The target is the nucleoid-associated protein CMJ40_04530 from a Phycisphaerae bacterium, possibly one domain of it: MMFDGLKNMAGMASMMKDLPKMQARLEQMKQELSSIRVEAETGGGAVRVIATGDMNVESVKIDPAMMASLVNADSPDDHRMAEELVAGAVRAAMERAREAAKTHLSNAASEMGLPIPPGGLLGP

The starting binder is an antibody Fv: VH: QVQLQQPGAELVKPGASVKLSCKASGYPSTFLIINWVKQRPGQGLEWIGNINTYDGIIHYNEKFKNKATLTVDTSSSTAYMQLSSLTSDDSAVYYCANGLTGWDYWGQGTLVTVSA VL: DIVMTQAAPSVPVTPGESVSISCRSSKSVVLSNGYNLLYWFLQRPGQSPQLLIYRASNRFSGVPDRFSGSGSGTAFTLRISRVEAEDVGVYYCLQDDDTPYTFGAGTKLELK

The predicted pose of the binder on its target:
């Protein structure tokens, strides 16, 4: 336990000597997050959302035929079901983007010997 | 440096299957988004499919859905594409590409020759 | 399927001159966040393709600054200033907005 803490302190001291290079590497890694694309879908593909590791929604695609097969105009609750399918796909895509970003930054931080803050580099 | 190693050539008979390998090395992760591309002699490039290791989703070009099967073995840092029921139309160079965009780095390609 | 059209199959050029290579998509490849999912590759003779430009205008690491990309939506241009002998090869555009991902037919750059 104390030896583990001491090893972490030595690693941090070594990295602080190269702080400008570490800041440039971290900024590069954050730019790399915009290139990570993940997707999720709801309604068997009626709604498909693509998100990026920098927590942006790149696209929301709704298949009109598949949505029409799920949302019956004769049902007064079908508007809410369509809205729930969209919200669900967006939420799932954003969760996948957050996990992909955490994985990417954690791997890069581990290679540099940096500790990972609770909740990751991007937070909740 | 990221490097993708592919065998140079495969000679196979019509009706057989072949499993093409793409071995990655480099920092920090060896596989991110892996694309497979076909190029017939003297012709252009045609996308076969990809694996996105961040979400685990595999996409196929519908043209190749019943021809190609994509897998990845993370323990050996090797991606595979199996081509089945080979015909002369399958004679081509097959490339793998990998990276954050899925196109960052390319292997040197495997020449598949389907010959009776 | 999104069709990618490179109207010129070949372009002759004298070393030191500048050249532009065009690519048109049959559908917009611009997402709502402004990203153009359009890429440029060079395939030199006997070699695999190499990435030059990603998302229409970003030079990939190690690519000389004489290469630049521009355009948005359905019309894109790769510009090569001060062409060198090593720039000989076939240039392909690619969209990866929607499956199947599709390449243009290529534009061969030839030195005179």
């Amino acid at each position: 336990m104390m030896f583990d803490g001491l090893k972490n302190m030595a690693g941090m001291a070594s990295m602080m000597k190269d702080l400008p290079k570490m800041q440039a590497r971290l900024e590069q890694m954050k730019q790399e997050l915009s290139s990570i694309r993940v997707e999720a879908e709801t309604g068997g593909g009626a709604v498909r959302v693509i998100a990026t590791g920098d927590m942006n929604v790149e696209s929301v695609k709704i298949d009109p035929a598949m949505m029409a097969s799920l949302v019956n105009a004769d049902s007064p609750d079908d508007h809410r079901m369509a809205e729930e399918l969209v919200a669900g796909a967006v939420r799932a895509a954003m969760e996948r983007a957050r996990e992909a970003a955490k994985t990417h930054l954690s791997n890069a931080a581990s290679e540099m010997g940096l500790p990972i803050p609770p909740g990751g580099l991007l937070g909740p | 440096q990221v490097q993708l190693q592919q065998p140079g050539a495969e000679l196979v008979k019509p009706g057989a299957s072949v499993k093409l390998s793409c071995k990655a090395s480099g920092y920090p992760s060896t596989f991110l988004i892996i694309n497979w591309v076909k190029q017939r002699p003297g012709q252009g490039l045609e996308w076969i499919g990809n694996i996105n290791t961040y979400d685990g989703i595999i996409h196929y070009n519908e043209k190749f859905k019943n021809k190609a099967t994509l897998t990845v073995d993370t323990s050996s840092s090797t991606a595979y594409m199996q081509l089945s029921s080979l015909t002369s139309d399958d004679s081509a160079v097959y490339y793998c590409a990998n990276g954050l965009t899925g196109w960052d780095y390319w292997g040197q390609g495997t020449l598949v020759t389907v010959s009776a | 399927d999104i069709v990618m059209t490179q109207a010129a199959p070949s372009v002759p050029v004298t070393p030191g001159e500048s050249v532009s290579i065009s690519c048109r998509s049959s559908k917009s490849v611009v997402l709502s966040n402004g990203y153009n999912l359009l890429y440029w590759f060079l395939q030199r003779p006997g070699q695999s393709p190499q990435l030059l430009i990603y998302r229409a205008s970003n030079r990939f690491s190690g690519v000389p600054d004489r290469f630049s990309g521009s355009g948005s939506g359905t019309a894109f241009t790769l510009r090569i200033s001060r062409v060198e002998a090593e720039d000989v090869g076939v240039y392909y555009c690619l969209q990866d907005d929607d499956t199947p991902y599709t390449f243009g037919a290529g534009t061969k750059l030839e030195l005179k």

The site spans helices and strands, with Ile36 in a loop. Initially, VH reaches from the helical residues Glu32, Ala100, His104 and Glu111 to the strand Arg37–Glu39, while VL meets Ser34 and the charged strand residues Arg37, Glu58 and Lys61. Binder residues are labelled VH or VL and numbered sequentially along each chain; unlabelled residues are the target's. All structures and binding outcomes here are computed, not measured. Each mutant is built on the incumbent, the best design so far.

## Mutant 1

After VH P28E/Y54V/L100Y, predicted affinity is greatly reduced. In the incumbent, VH Pro28 rests against Glu111, VH Tyr54 against Ile36 and Ala100, and VH Leu100 against Glu32, Ile36 and His104. The mutant has no reliable pose, so charge repulsion at Glu111 and disturbed packing around Ile36 are only possibilities.

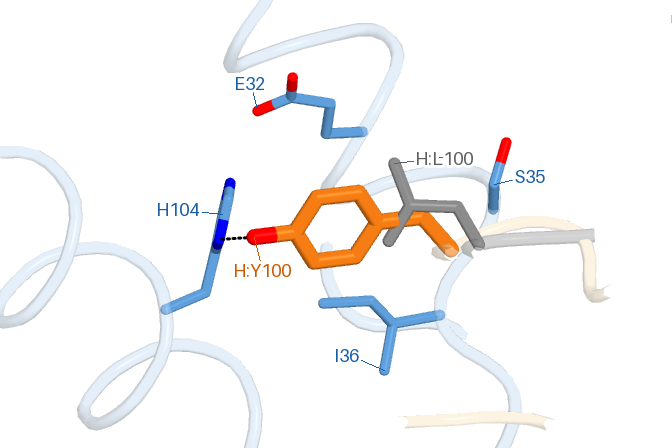
VH L100Y beside Glu32, Ile36 and His104, with the old side chain gray, the new one orange and target residues blue. In every panel, a dashed line is a polar contact in that particular model; the discussion ignores those that don't recur across predictions.

## Mutant 2

Benchmarked against the incumbent, VH Y54F with VL Y35F/D96G ranks far lower for predicted binding. Its placement is uncertain. Both tyrosines keep their rings, but glycine cannot reproduce the salt bridge from VL Asp96 to Arg37, plausibly the costliest loss.

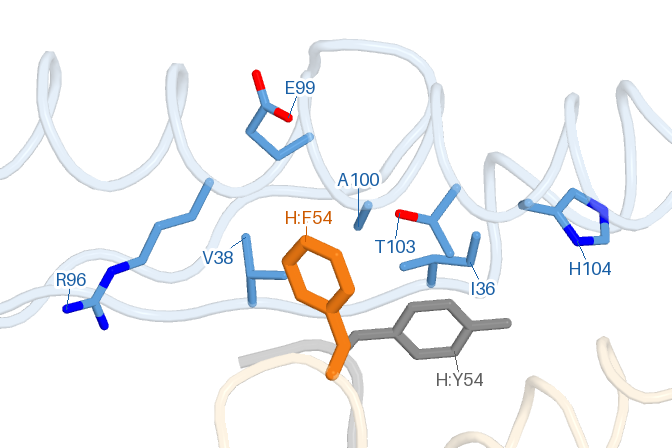
VH Y54F among Ile36, Ala100 and His104.

## Mutant 3

Predicted binding by VH Y54S with VL Y35I/L37D trails the incumbent's by a wide margin. No dependable complex emerges. Serine removes the ring covering Ile36 and Ala100, while the VL mutations alter packing against Glu58 and Arg37; their effects cannot be separated.

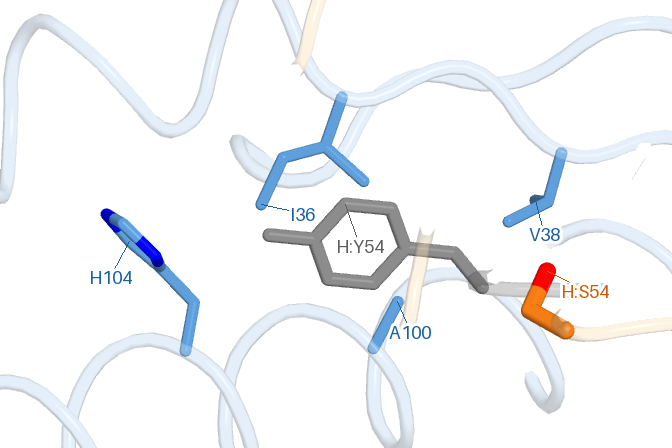
VH Y54S near Ile36, Val38 and Ala100.

## Mutant 4

VH Y54K/D55E with VL Y35D produces much looser modelled binding. The pose is unresolved. Lysine brings charge to a nonpolar patch, glutamate lengthens a residue that hydrogen-bonds to the Glu39 backbone, and VL Asp35 may repel Glu58.

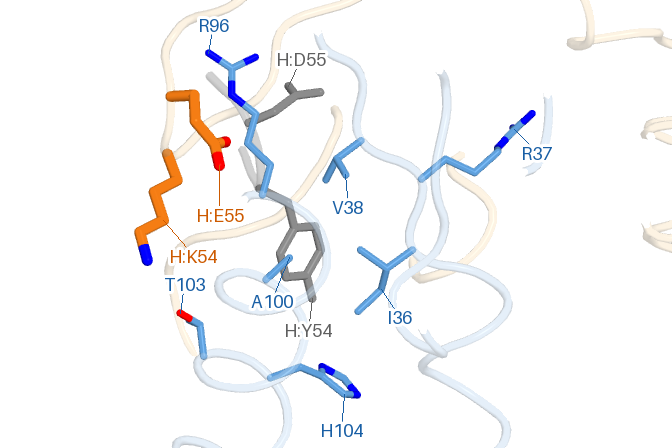
VH Y54K/D55E, overlaid on the incumbent's pose, near Ile36, Val38 and Ala100.

## Mutant 5

When introduced into this binder, VL V30L/Y35K improves predicted binding. VL Tyr35 simply lay against Glu58, whereas lysine forms a salt bridge with it and hydrogen-bonds to the Ser34 backbone. New hydrogen bonds also join VL Asn33 to Glu58 and the VL Asp97 backbone to Lys61. VL position 30 makes no stable contact with either side chain, so charge pairing is the likelier cause. Both mutations are carried forward.

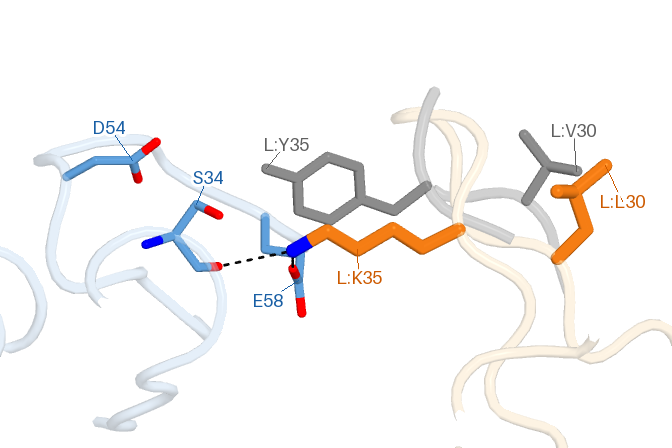
VL V30L/Y35K with Ser34, Asp54 and Glu58.

## Mutant 6

For VH Y54R with VL L37V/R55M, predicted binding deteriorates sharply. VH Tyr54 now contacts Ile36, Ala100 and Thr103 and hydrogen-bonds to His104, a role arginine may fill poorly. VL Val37 has less reach toward Arg37. Methionine removes the like-charge pairing of VL Arg55 with Arg37, but without a credible pose any benefit is hidden.

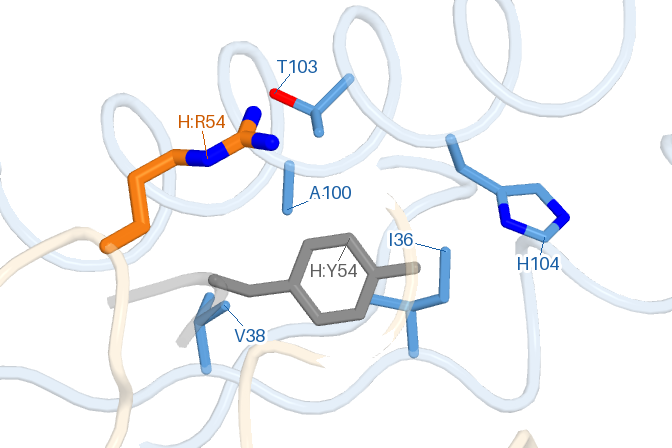
VH Y54R, overlaid on the incumbent's pose, near Ile36, Thr103 and His104.

## Mutant 7

After VH H59Y with VL L37H, expected affinity falls steeply. The model cannot place this mutant with confidence. Tyrosine may be too long to preserve the hydrogen bond from VH His59 to Glu39, and histidine may fit Arg37 less well than VL Leu37 does.

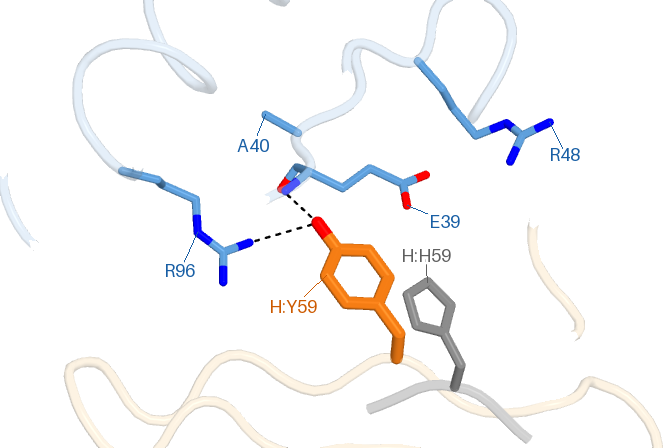
VH H59Y beside Glu39 and Arg48.

## Mutant 8

VH D55F with VL S32L ranks far below the incumbent in predicted binding. VH Asp55 contacts Val38 and hydrogen-bonds to the Glu39 backbone, while VL Ser32 only grazes Glu58. Both become larger and nonpolar, and the phenyl ring cannot make that hydrogen bond, but no trustworthy pose shows what goes amiss.

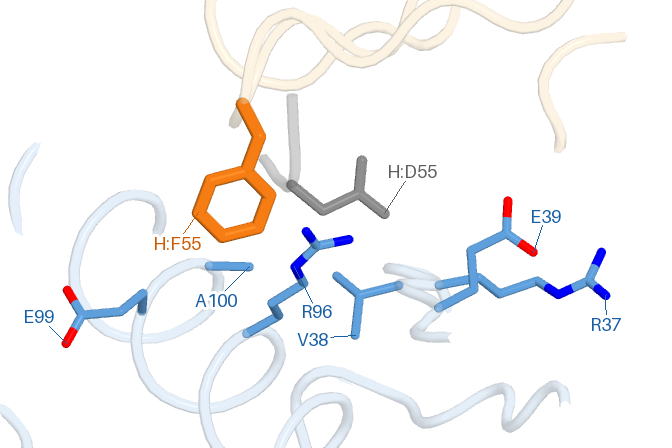
VH D55F near Val38, Glu39 and Arg96.

## Mutant 9

Computed binding by VH Y27G/N52T/Y54R falls well short of the incumbent's. The mutations remove the ring against Glu111, replace the asparagine bonded to the Arg37 backbone, and again exchange VH Tyr54 for arginine. With the pose undetermined, no single loss can be blamed.

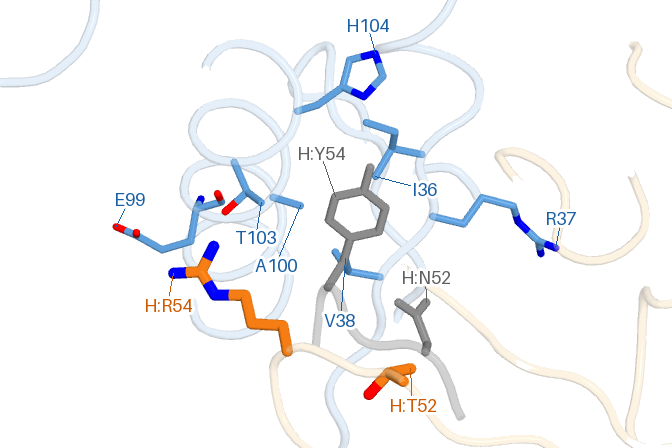
VH N52T/Y54R, overlaid on the incumbent's pose, near Ile36, Arg37 and His104.

## Mutant 10

VH D55S with VL L31A/K35Y produces roughly equivalent predicted binding, and is not retained. The pose shifts. VH Ser55 gives up Val38 and Glu39 and merely brushes Arg96; VL Tyr35 lies against Ser34 without the Glu58 salt bridge; VL Ala31 keeps leucine's contact with Glu58. VH Tyr54 moves from Ile36 and Ala100 to Arg96, and VH Asn52 releases Arg37. New contacts, from VH Ile57 to Glu41 and VH His59 to Arg48, may offset these losses.

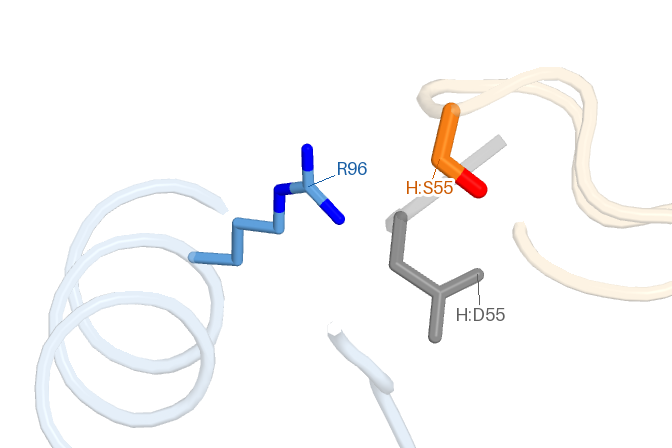
VH D55S beside Arg96, with the incumbent overlaid on the mutant's pose.

## Mutant 11

Introducing VH D55F/I57T with VL L31A improves predicted binding. In a shifted pose, VH Phe55 trades the Glu39 backbone bond for packing against Val38, Arg96 and Glu99, whose aliphatic portions can accommodate a ring. VH Tyr54 leaves Ile36 and Ala100 to hydrogen-bond with Glu99, and VH Asn52 loses its bond to Arg37. The smaller VH Thr57 and VL Ala31 still touch Glu39 and Glu58, respectively. They may permit the shift, since D55F fared badly with a different partner in mutant 8. All three are carried forward.

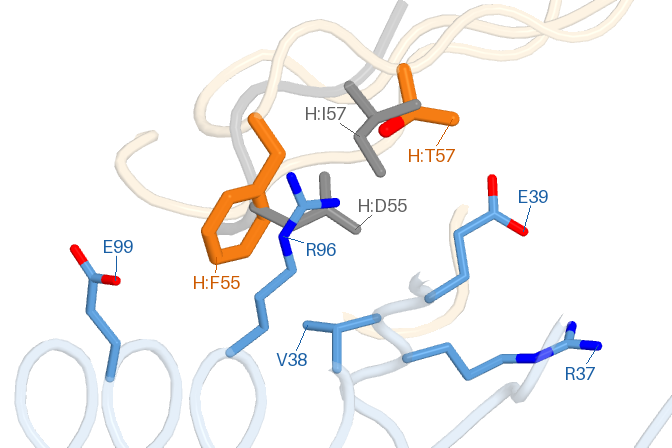
VH D55F/I57T among Val38, Glu39, Arg96 and Glu99.

## Mutant 12

With VH S29Y/N52E and VL S32L, predicted binding improves on the incumbent's. VH Ser29 had no lasting contact, but tyrosine hydrogen-bonds to Arg25 and lies against His104 and Ala108. VL Leu32 keeps serine's main-chain bond to Glu58 and adds packing along Glu58, Ser59 and Val60. VH Glu52 loses a marginal contact with Arg37, while VH Phe31 gains Val38 and VL Asn33 gains Asn56. Broader coverage of helix and strand probably explains the gain, and this mutant becomes the incumbent.

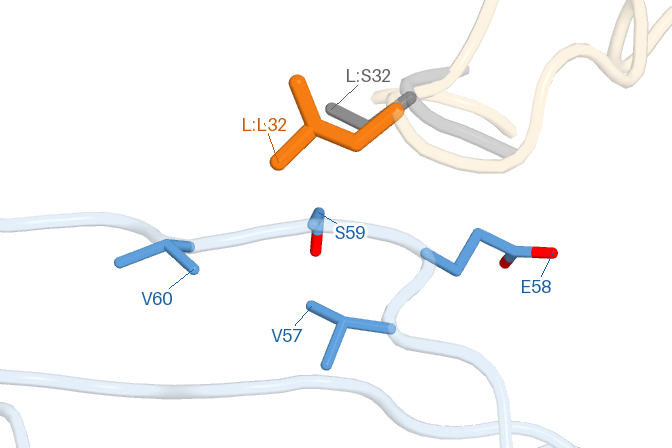
VL S32L along Val57, Glu58, Ser59 and Val60.

## Mutant 13

After VH Y29L with VL N33D/D98R, predicted affinity drops drastically. There is no convincing pose, but the chemistry suggests reasons. Leucine cannot hydrogen-bond to Arg25, VL Asp33 puts negative charge beside Glu58, and VL Arg98 replaces the salt bridge to Lys61 with a like charge.

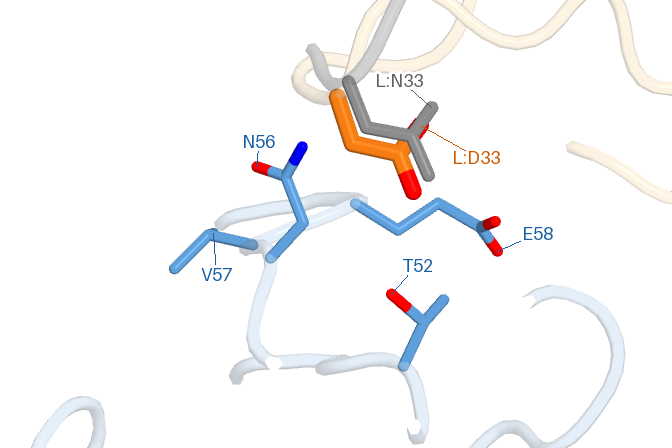
VL N33D, overlaid on the incumbent's pose, near Asn56 and Glu58.

## Mutant 14

Against the incumbent, VH Y29W with VL N33G/Y39H ranks lower for predicted binding. VH Trp29 keeps none of tyrosine's contacts, so aromaticity alone seems insufficient. VL Gly33 exchanges asparagine's contacts for main-chain bonds to Asn56, Val57 and Glu58, and VL His39 loses a faint contact with Arg37. VH Phe31 leaves Val38 for Thr103. VL Arg55 moves away from Arg37 and bonds to Ser35, apparently without compensating.

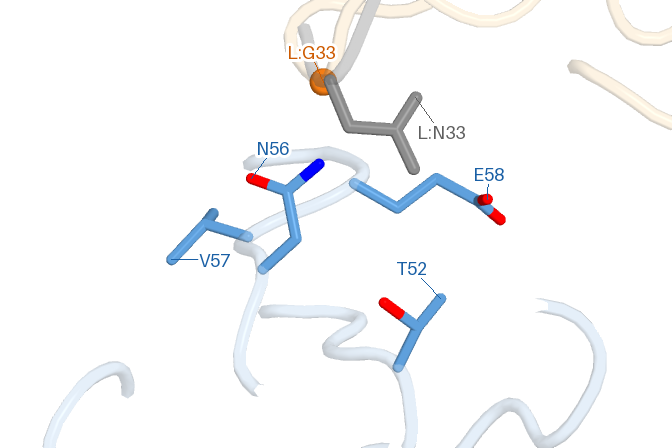
VL N33G beside Asn56, Val57 and Glu58.

## Mutant 15

Modelled binding by VH Y29S/F55R with VL F60A trails the incumbent's. VH Ser29 again fails to engage the target. VH Arg55 loses Val38 and Glu99 and sits against the like-charged Arg96, while VH Phe31 and VH Tyr54 also lose packing. VL position 60 makes no stable contact before or after, which points toward the VH mutations.

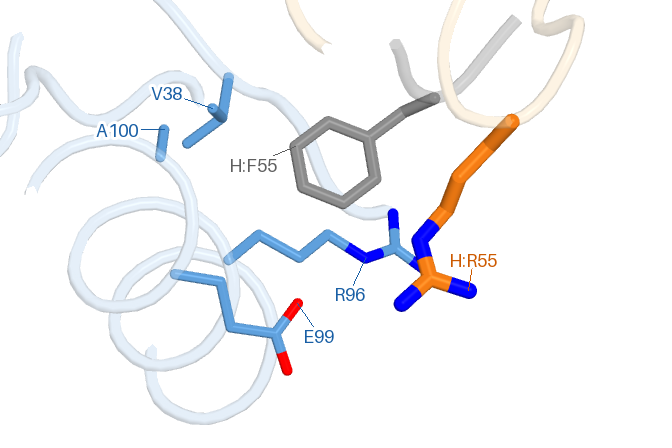
VH F55R among Val38, Arg96 and Glu99.

## Mutant 16

VH T30E/L100Y with VL D98E produces looser predicted binding. VH Thr30 contacts Thr103 and hydrogen-bonds to Asn107, whereas glutamate only skims both. VL Glu98 preserves the Lys61 salt bridge. VH Tyr100 retains Glu32 and His104, adding Ile36 and a hydrogen bond to His104, but VH Tyr29 loses its packing there. The losses along this helix seem to outweigh the additions.

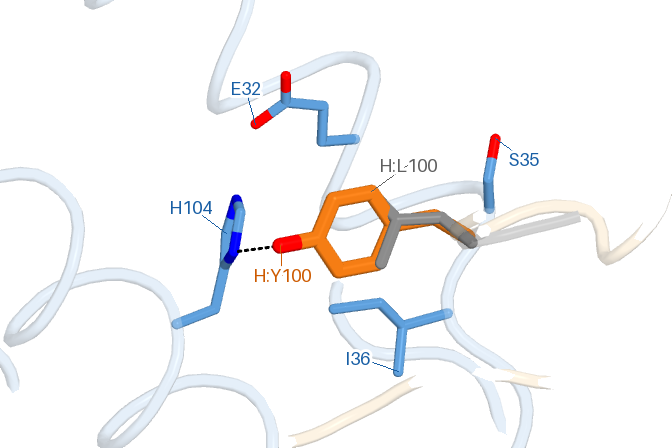
VH L100Y among Glu32, Ile36 and His104.

## The resulting design

The best design is mutant 12, which carries VH S29Y/N52E/D55F/I57T and VL V30L/L31A/S32L/Y35K: VH: QVQLQQPGAELVKPGASVKLSCKASGYPYTFLIINWVKQRPGQGLEWIGNIETYFGTIHYNEKFKNKATLTVDTSSSTAYMQLSSLTSDDSAVYYCANGLTGWDYWGQGTLVTVSA VL: DIVMTQAAPSVPVTPGESVSISCRSSKSVLALNGKNLLYWFLQRPGQSPQLLIYRASNRFSGVPDRFSGSGSGTAFTLRISRVEAEDVGVYYCLQDDDTPYTFGAGTKLELK

Its predicted binding is far better than the starting Fv's, with a moderately confident interface.

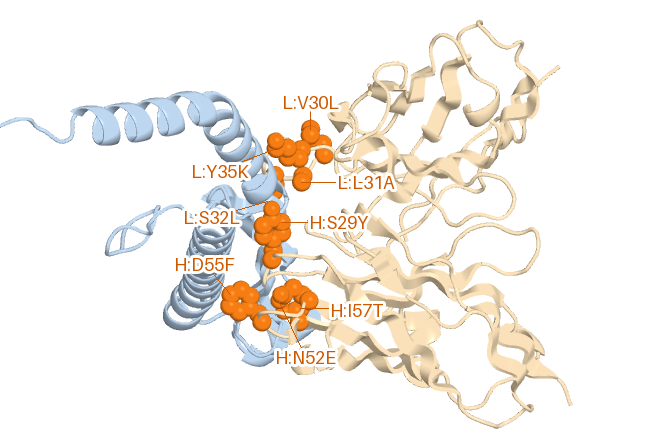
The final complex, with the target pale blue, the binder pale orange and side chains that differ from the start as orange spheres.

## What the target favors

On the VH side, the predictions favor aromatic packing supported by hydrogen bonds: VH Tyr29 at Arg25, His104 and Ala108, VH Phe31 at Ile36 and Val38, VH Tyr54 at Glu99, and VH Phe55 at Val38, Arg96 and Glu99. VH Thr30 and VH His59 supply polar partners for Asn107 and Glu39, and VH Leu100 covers Glu32 and His104.

On the VL side, they favor small VL Ala31, nonpolar VL Leu32 and neutral, polar VL Asn33 around Glu58, with acids at VL 96 and 98 facing Arg37 and Lys61. VL Lys35 accompanied an early gain, although its salt bridge is not among the final contacts.

The predictions disfavor combinations that put acids near Glu58 or bases near Lys61 or Arg96, or that replace VH Tyr54 or VH Tyr29. No mutation was tested alone, and context matters: VH D55F and VL S32L fare badly as an early pair, yet both belong to the best design.